# Minibinder substitutions against a Campylobacter RBBP9/YdeN family alpha/beta hydrolase

Target sequence: MKQKHLYIVHGYDASPTSHWFGWLKRKLVSDDVKVDIIKMPTPATPKLEEWLEVLSNSINFDDEVYLVGHSLGCPTILNFLQGPAAKAQISGVLLVNGFAGSIPKFEFLDEFTSGGFDKFELAYEILKNMTSKGCSNLMLCKNGASSCSRA

Starting binder sequence: MVEIKIESENKEKVKKEAKKVEKEFEKENKNGDVSYEEYIIIIALLIFIYLILSGEKRFVIEFKFPYFFI

A model of the two together, with the target as the first chain:
């Protein structure tokens, strides 16, 4: 039985102690469930490439992975699912108060939403296709890493 | 009005269970001390918790308020 592992991705100018993240962690943490609230670098001057790298380095794809995004964390997750995690299995996603497109006076965030990630149906289509097109049996790499090698 | 959007392989089953979660939270929230926004967030979180623990897979839950808080 796979270990359940929830990762929480905070938004712009936030932190692991923001909002309801601690409450959610306390409700779920158990012998069967791990929860990590990921601290993103430079949250007041976020850079998409850096946030995606932290997700890739933090997430253990050998586990049964669940993702939660809040605000800017939502388009971050959608970019992650279409890029670094496109071939991985993700069991569930919660998107809280996400956004797409450009927000006046916050145009420095536009790189997070330039891929047109404004649709709930897009998130579900990505998750549905991960199990049918990706590593359906979760191939193990020789070095024990969670990455799937698909041609 | 804000709605919680849910998509899954067993959408009708999940909606039914989500209604049960709402009902149970309403019973525990006897005083109605939380704001509408807090109420919706808590319900969405409780539904998400339920789906994880029940072993449901390939699901997405989303909601937005009509105004953005970054």
């Amino acid at each position: 039985m796979k270990q359940k592992h929830l990762y929480i991705v905070h938004g712009y100018d936030a932190s692991p102690t923001s909002h309801w993240f601690g409450w959610l962690k306390r409700k779920l943490v158990s012998d069967d469930v791990k929860v990590d609230i990921i601290k993103m670098p430079t949250p007041a001057t976020p850079k998409l490439e850096e946030w995606l790298e932290v997700l890739s380095n933090s997430i253990n794809f050998d586990d049964e992975v669940y993702l939660v995004g809040h605000s800017l964390g939502c388009p971050t997750i959608l970019n992650f699912l279409q890029g670094p995690a496109a071939k991985a299995q993700i069991s569930g996603v919660l998107l809280v108060n996400g956004f797409a497109g450009s927000i006046p006076k916050f145009e420095f965030l536009d790189e997070f939403t330039s891929g047109g990630f404004d649709k709930f149906e897009l998130a579900y289509e990505i998750l549905k296709n991960m199990t049918s097109k990706g590593c359906s049996n979760l191939m193990l790499c020789k070095n024990g890493a969670s990455s799937c090698s698909r041609a | 009005m804000v709605e919680i959007k849910i998509e899954s392989e067993n959408k009708e089953k999940v909606k039914k269970e989500a209604k049960k979660v709402e009902k149970e939270f309403e019973k525990e929230n006897k005083n109605g001390d939380v704001s509408y926004e807090e109420y919706i967030i808590i319900i969405a979180l409780l539904i998400f918790i339920y789906l994880i623990l029940s072993g449901e897979k390939r699901f997405v839950i989303e909601f937005k308020f009509p105004y953005f808080f970054i």

All structures and binding changes described here were predicted computationally, and none was measured in the lab.

## E62->A

Binder E62, in the second strand, lay against target L95 and F120. E62->A, applied to this binder, yielded a tighter predicted binder and became the template. Alanine kept the L95 contact, while binder K64 took over F120 and binder E7 lost target Y124. Removing a charge from between hydrophobic side chains probably helped.

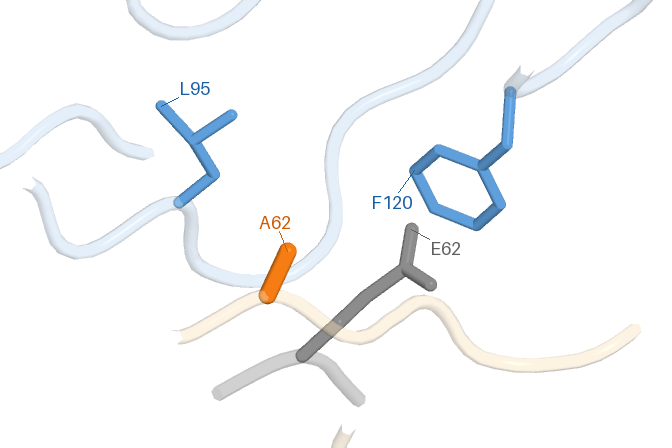
E62->A beside target L95 and F120, with the old side chain gray, the new one orange and target residues blue. Here and below, any dashes link polar atoms that lie close in one sampled model; a bond that most other predictions lack is treated as absent in the text.

## K64->R

Binder K64, in the loop after that strand, touched target N97 and F120. When K64->R was introduced, the predicted verdict was no change, and the template stayed. Arginine kept both contacts and added target G98, suggesting that either long, positive side chain could serve here.

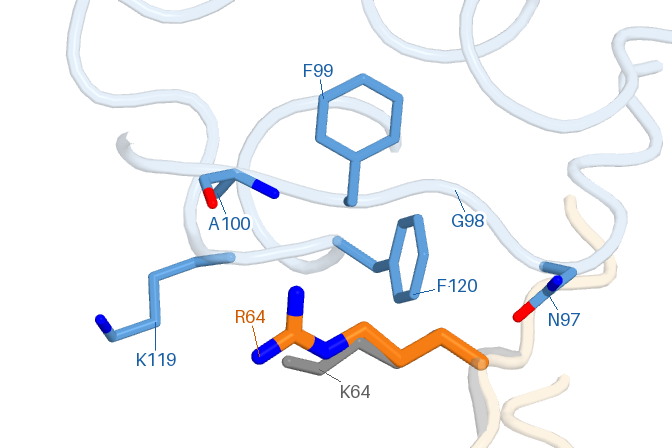
K64->R with target N97, G98 and F120.

## S8->P/E9->K

Binder S8, in the first strand, grazed target K133, and the loop residue E9 grazed T131 and K133. With S8->P/E9->K, the binder ended up binding worse in the prediction, and the pair was dropped. Neither new residue held a consistent contact, and the binder settled differently, with its K57 against target S91. Proline may have disturbed the strand, or lysine may have been repelled by K133.

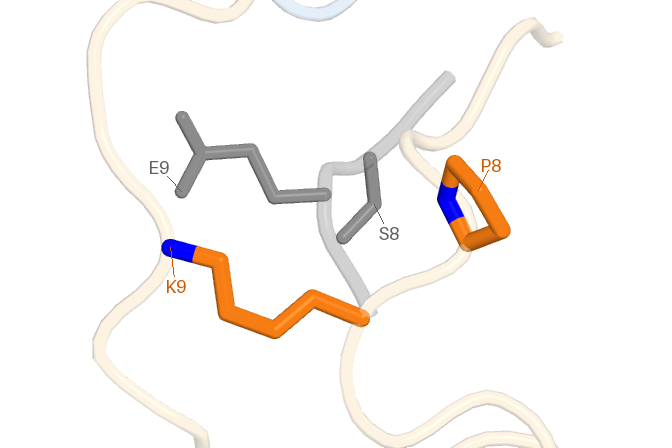
S8->P/E9->K, with the old binder overlaid on the new pose and no target residue near enough to draw.

## Y36->D

Binder Y36, in the second helix, hydrogen-bonded to the backbone of target L140. Y36->D yielded a predicted binder equivalent to the template and was not kept. Aspartate formed a salt bridge with target K142, while binder V2 gained a backbone hydrogen bond with L140 and binder R58 met target M130. The new interactions may simply have offset the lost one.

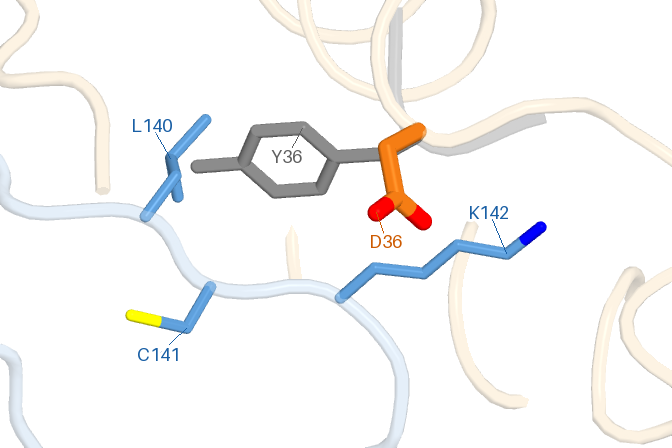
Y36->D with target L140, C141 and K142.

## S8->P

This step changed only binder S8, which had faint contact with target K133. The computed verdict for S8->P was impairment, and it was discarded. Proline found no lasting partner, the binder moved, and its K64 lost target F120 despite new contacts elsewhere. This substitution was therefore harmful even without E9->K, probably because proline lacks the backbone NH used in strand pairing.

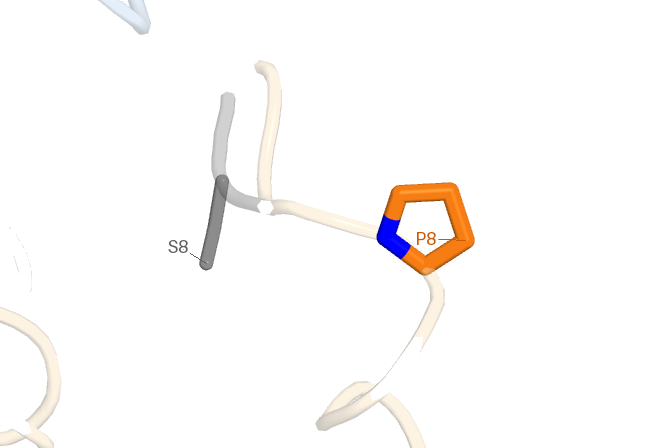
S8->P, with the old binder overlaid on the new pose and no target residue within drawing range.

## F68->Y

Binder F68, in the C-terminal loop, rested on target I103. After F68->Y, the binder was predicted to bind about as well as before, so phenylalanine stayed. Tyrosine held the same contact, and binder A62 reached target F120. The shared ring apparently did the work, with little use for the hydroxyl.

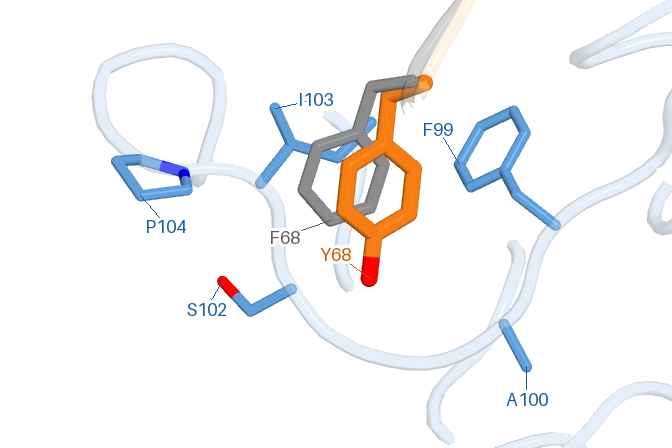
F68->Y beside target I103 and P104.

## V34->Q/I52->Y

The backbone of binder loop residue V34 hydrogen-bonded to target K142, while binder I52, in the second helix, sat against target L28 and Y66. V34->Q/I52->Y yielded a far looser predicted binder and was rejected. The complex could not be modelled reliably, so no new contacts could be assigned. Tyrosine may have been too bulky between L28 and Y66, but neither substitution was tested alone.

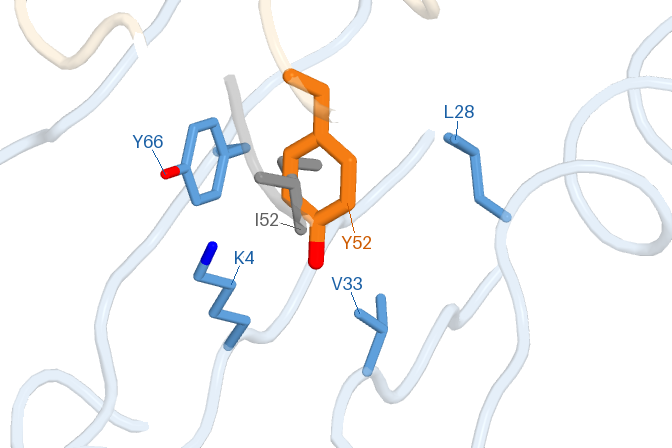
I52->Y with target K4, L28, V33 and Y66.

## F65->W

Binder loop residue F65 touched target N97 and hydrogen-bonded to it through its own backbone. When F65->W was introduced, the predicted verdict was impairment, and the template was retained. Tryptophan still touched N97 but lost the hydrogen bond, although binder E7 regained target Y124. The larger ring may have pulled the loop out of bonding position.

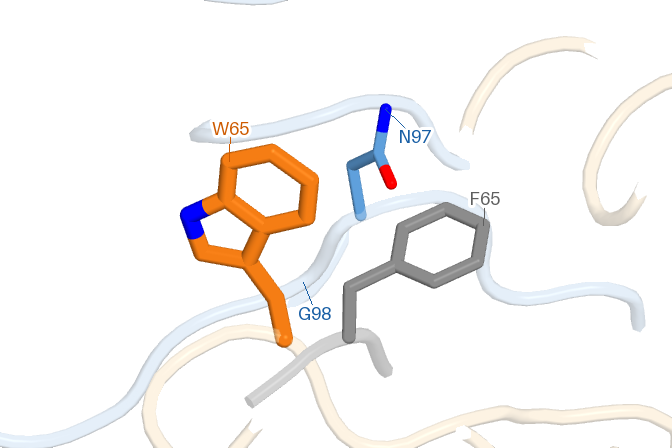
F65->W beside target N97 and G98.

## V2->F/R58->Q

Binder V2, in the first strand, brushed target L138 and L140. Binder R58, just before the second strand, paired backbones with target S91 and hydrogen-bonded to the backbone of M130. As for V2->F/R58->Q, the binder ended up with worse predicted binding, and neither was kept. Phenylalanine made no stable contact, and glutamine retained only the S91 pairing. Either a poorly accommodated ring or the lost M130 bond could have been responsible.

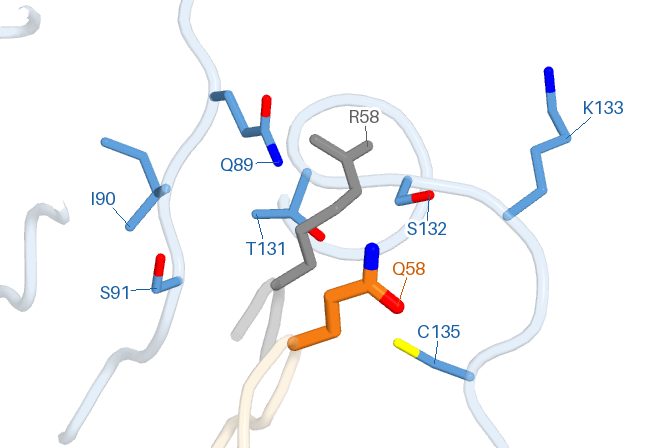
R58->Q with target Q89, S91, T131 and their neighbors.

## I52->L

Binder I52 lay against target L28 and Y66. I52->L yielded a binder modelled as equivalent to the template and was not adopted. Leucine kept both contacts, reached target V33 and made a backbone hydrogen bond to target K4, while binder R58 bonded to target Q89. This hydrophobic patch seemed to accept either aliphatic side chain of this size.

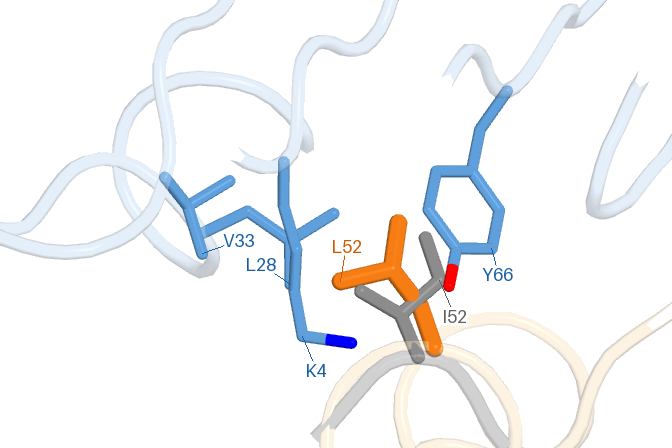
I52->L among target K4, L28, V33 and Y66.

## E7->I

Binder E7, in the first strand, touched target G134. With E7->I introduced, the computed verdict was improvement, and this design became the template. Isoleucine nestled against target Y124, T131 and C135, while binder R58 met target M130 and binder A62 met target F120. A hydrophobic side chain that favors strands probably suited this largely nonpolar surface better than a carboxylate.

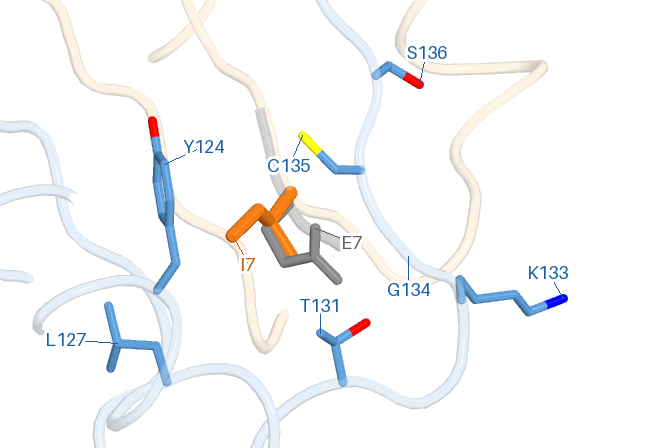
E7->I with target Y124, T131, G134 and C135.

## K64->R

In the template carrying I7, binder K64 still touched target N97 and F120. With K64->R, predicted binding ended up about as good as before, and lysine stayed. Arginine held only N97, while binder R58 lost target M130 and binder I70 lost target I103. These peripheral contacts apparently mattered little.

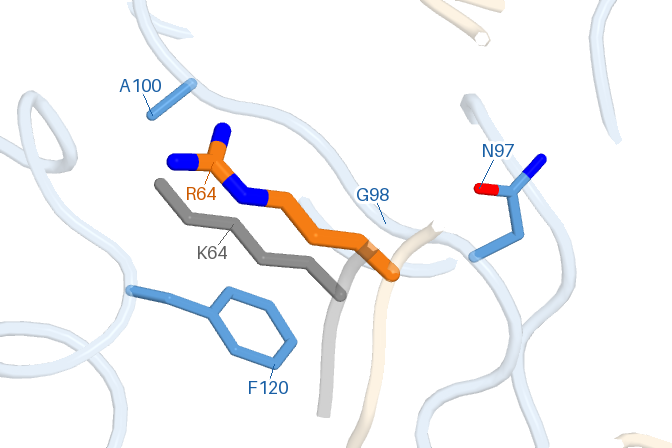
K64->R with target N97, G98, A100 and F120.

## K11->L/A18->D

In the binder's first helix, K11 lightly contacted target K133, C135 and S136, and A18 skimmed target L138. K11->L/A18->D yielded a predicted binder equivalent to the template and was set aside. Leucine lay along target S136, N137 and L138, while aspartate touched target L140 and formed a salt bridge with K142.

The binder's first strand also slid along the target. Binder I4 paired with L140 instead of L138, V2 paired with K142, and I6 lost its pairing with S136. The gains and losses may have cancelled.

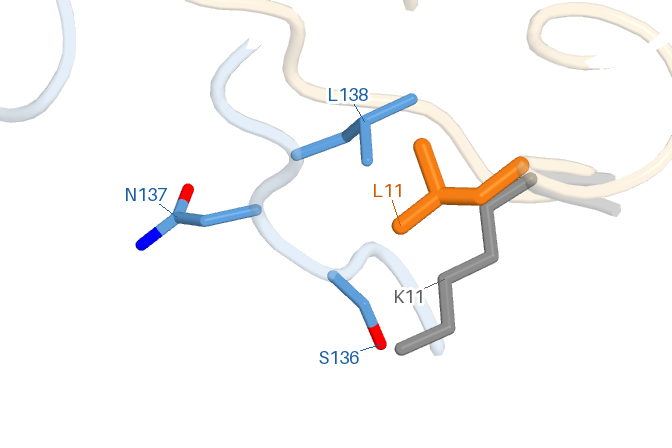
K11->L beside target S136, N137 and L138, with the old binder overlaid on the new pose.

## I70->W

Binder I70, the last residue, contacted target Y12, I103, F106 and L109. The predicted verdict for I70->W was no change, and it was not carried forward. Tryptophan touched only Y12 and F106, suggesting that full coverage of this hydrophobic patch was unnecessary.

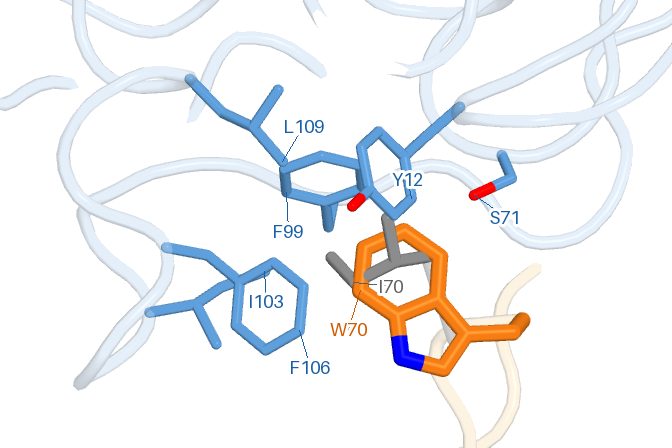
I70->W with target Y12, I103, F106 and L109.

## K11->P/I70->Q

Binder K11 lay loosely by target K133, C135 and S136, and binder I70 covered target Y12, I103, F106 and L109. With K11->P/I70->Q, the binder ended up binding better in the prediction and became the template. Proline met target G134 and made a backbone hydrogen bond to S136, whereas glutamine only grazed Y12. Proline may have steadied the start of the first helix, and it removed a positive charge near K133, but the effects of the two substitutions could not be separated.

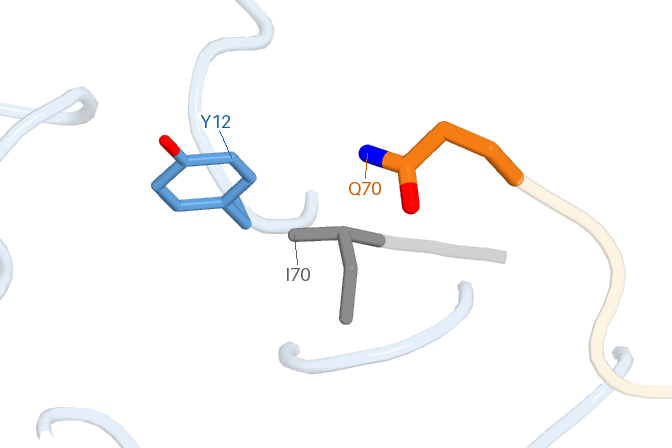
I70->Q near target Y12, with the old binder overlaid on the new pose.

## Y36->F

Binder Y36 lay against target L140, C141 and K142 and hydrogen-bonded to the L140 backbone. Y36->F yielded a computed equivalent of the template, so tyrosine stayed. Phenylalanine kept the side-chain contacts without the hydrogen bond, and the binder's first strand gained contacts with target N137 and T131. Binder Y39 lost target L140, and binder K57 lost a contact with target E64. As with Y36->D, the hydroxyl appeared dispensable.

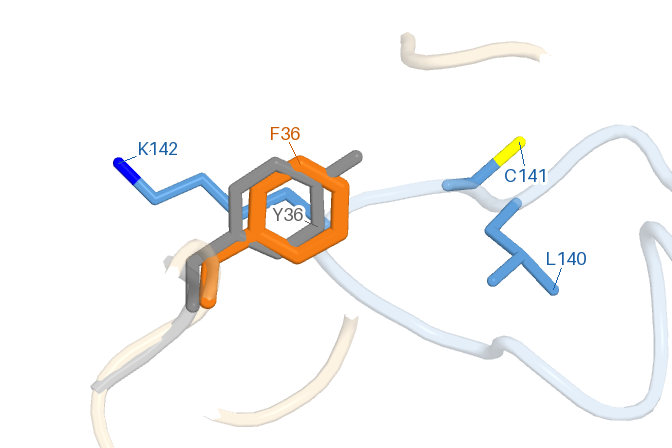
Y36->F against target L140, C141 and K142.

## R58->H

In this template, binder R58 only paired backbones with target S91. When R58->H was introduced, the predicted verdict was no change, and arginine stayed. Histidine preserved the pairing and touched target T131, suggesting that the backbone mattered more than the side chain here.

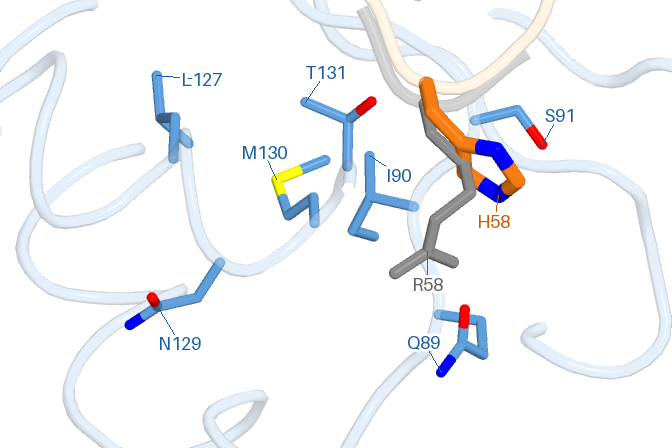
R58->H with target S91, M130, T131 and their neighbors.

## Final design

The best design carried E7->I/K11->P/E62->A/I70->Q. Its interface was modelled confidently, and it was predicted to bind far better than the starting binder.

Final sequence: MVEIKIISENPEKVKKEAKKVEKEFEKENKNGDVSYEEYIIIIALLIFIYLILSGEKRFVIAFKFPYFFQ

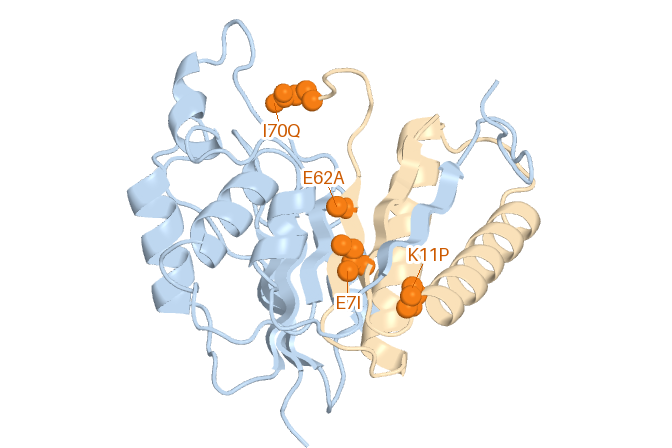
The whole final complex, with the target pale blue, the binder pale orange and side chains that differ from the start as orange spheres.

## What the predictions favored

The modelled interface rested on two paired strands and a hydrophobic helix face. Binder V2, I4, I6 and S8 paired backbones with target L140, L138, S136 and G134, while binder residues 58, 59, 61 and 63 paired along target S91 to N97. Binder I41, L45, F48, I49, I52 and L53 covered a surface including target W20, W23, L24, L28, Y66 and L94. Within that helix, position 52 accepted isoleucine or leucine, and the other positions just named were not varied.

The predictions favored nonpolar residues over glutamate on the strands: isoleucine at binder position 7, by target C135, and alanine at 62, by target L95 and F120. Proline at 11 and glutamine at 70 were favored as a pair. Binder positions 36, 58, 64 and 68 tolerated the substitutions tried singly, and new salt bridges to target K142 came with no net gain.

The predictions argued against proline at binder position 8, within the paired strand, and tryptophan at 65, beside target N97. They also disfavored V2->F/R58->Q and, most strongly, V34->Q/I52->Y, without showing which member of either pair to avoid.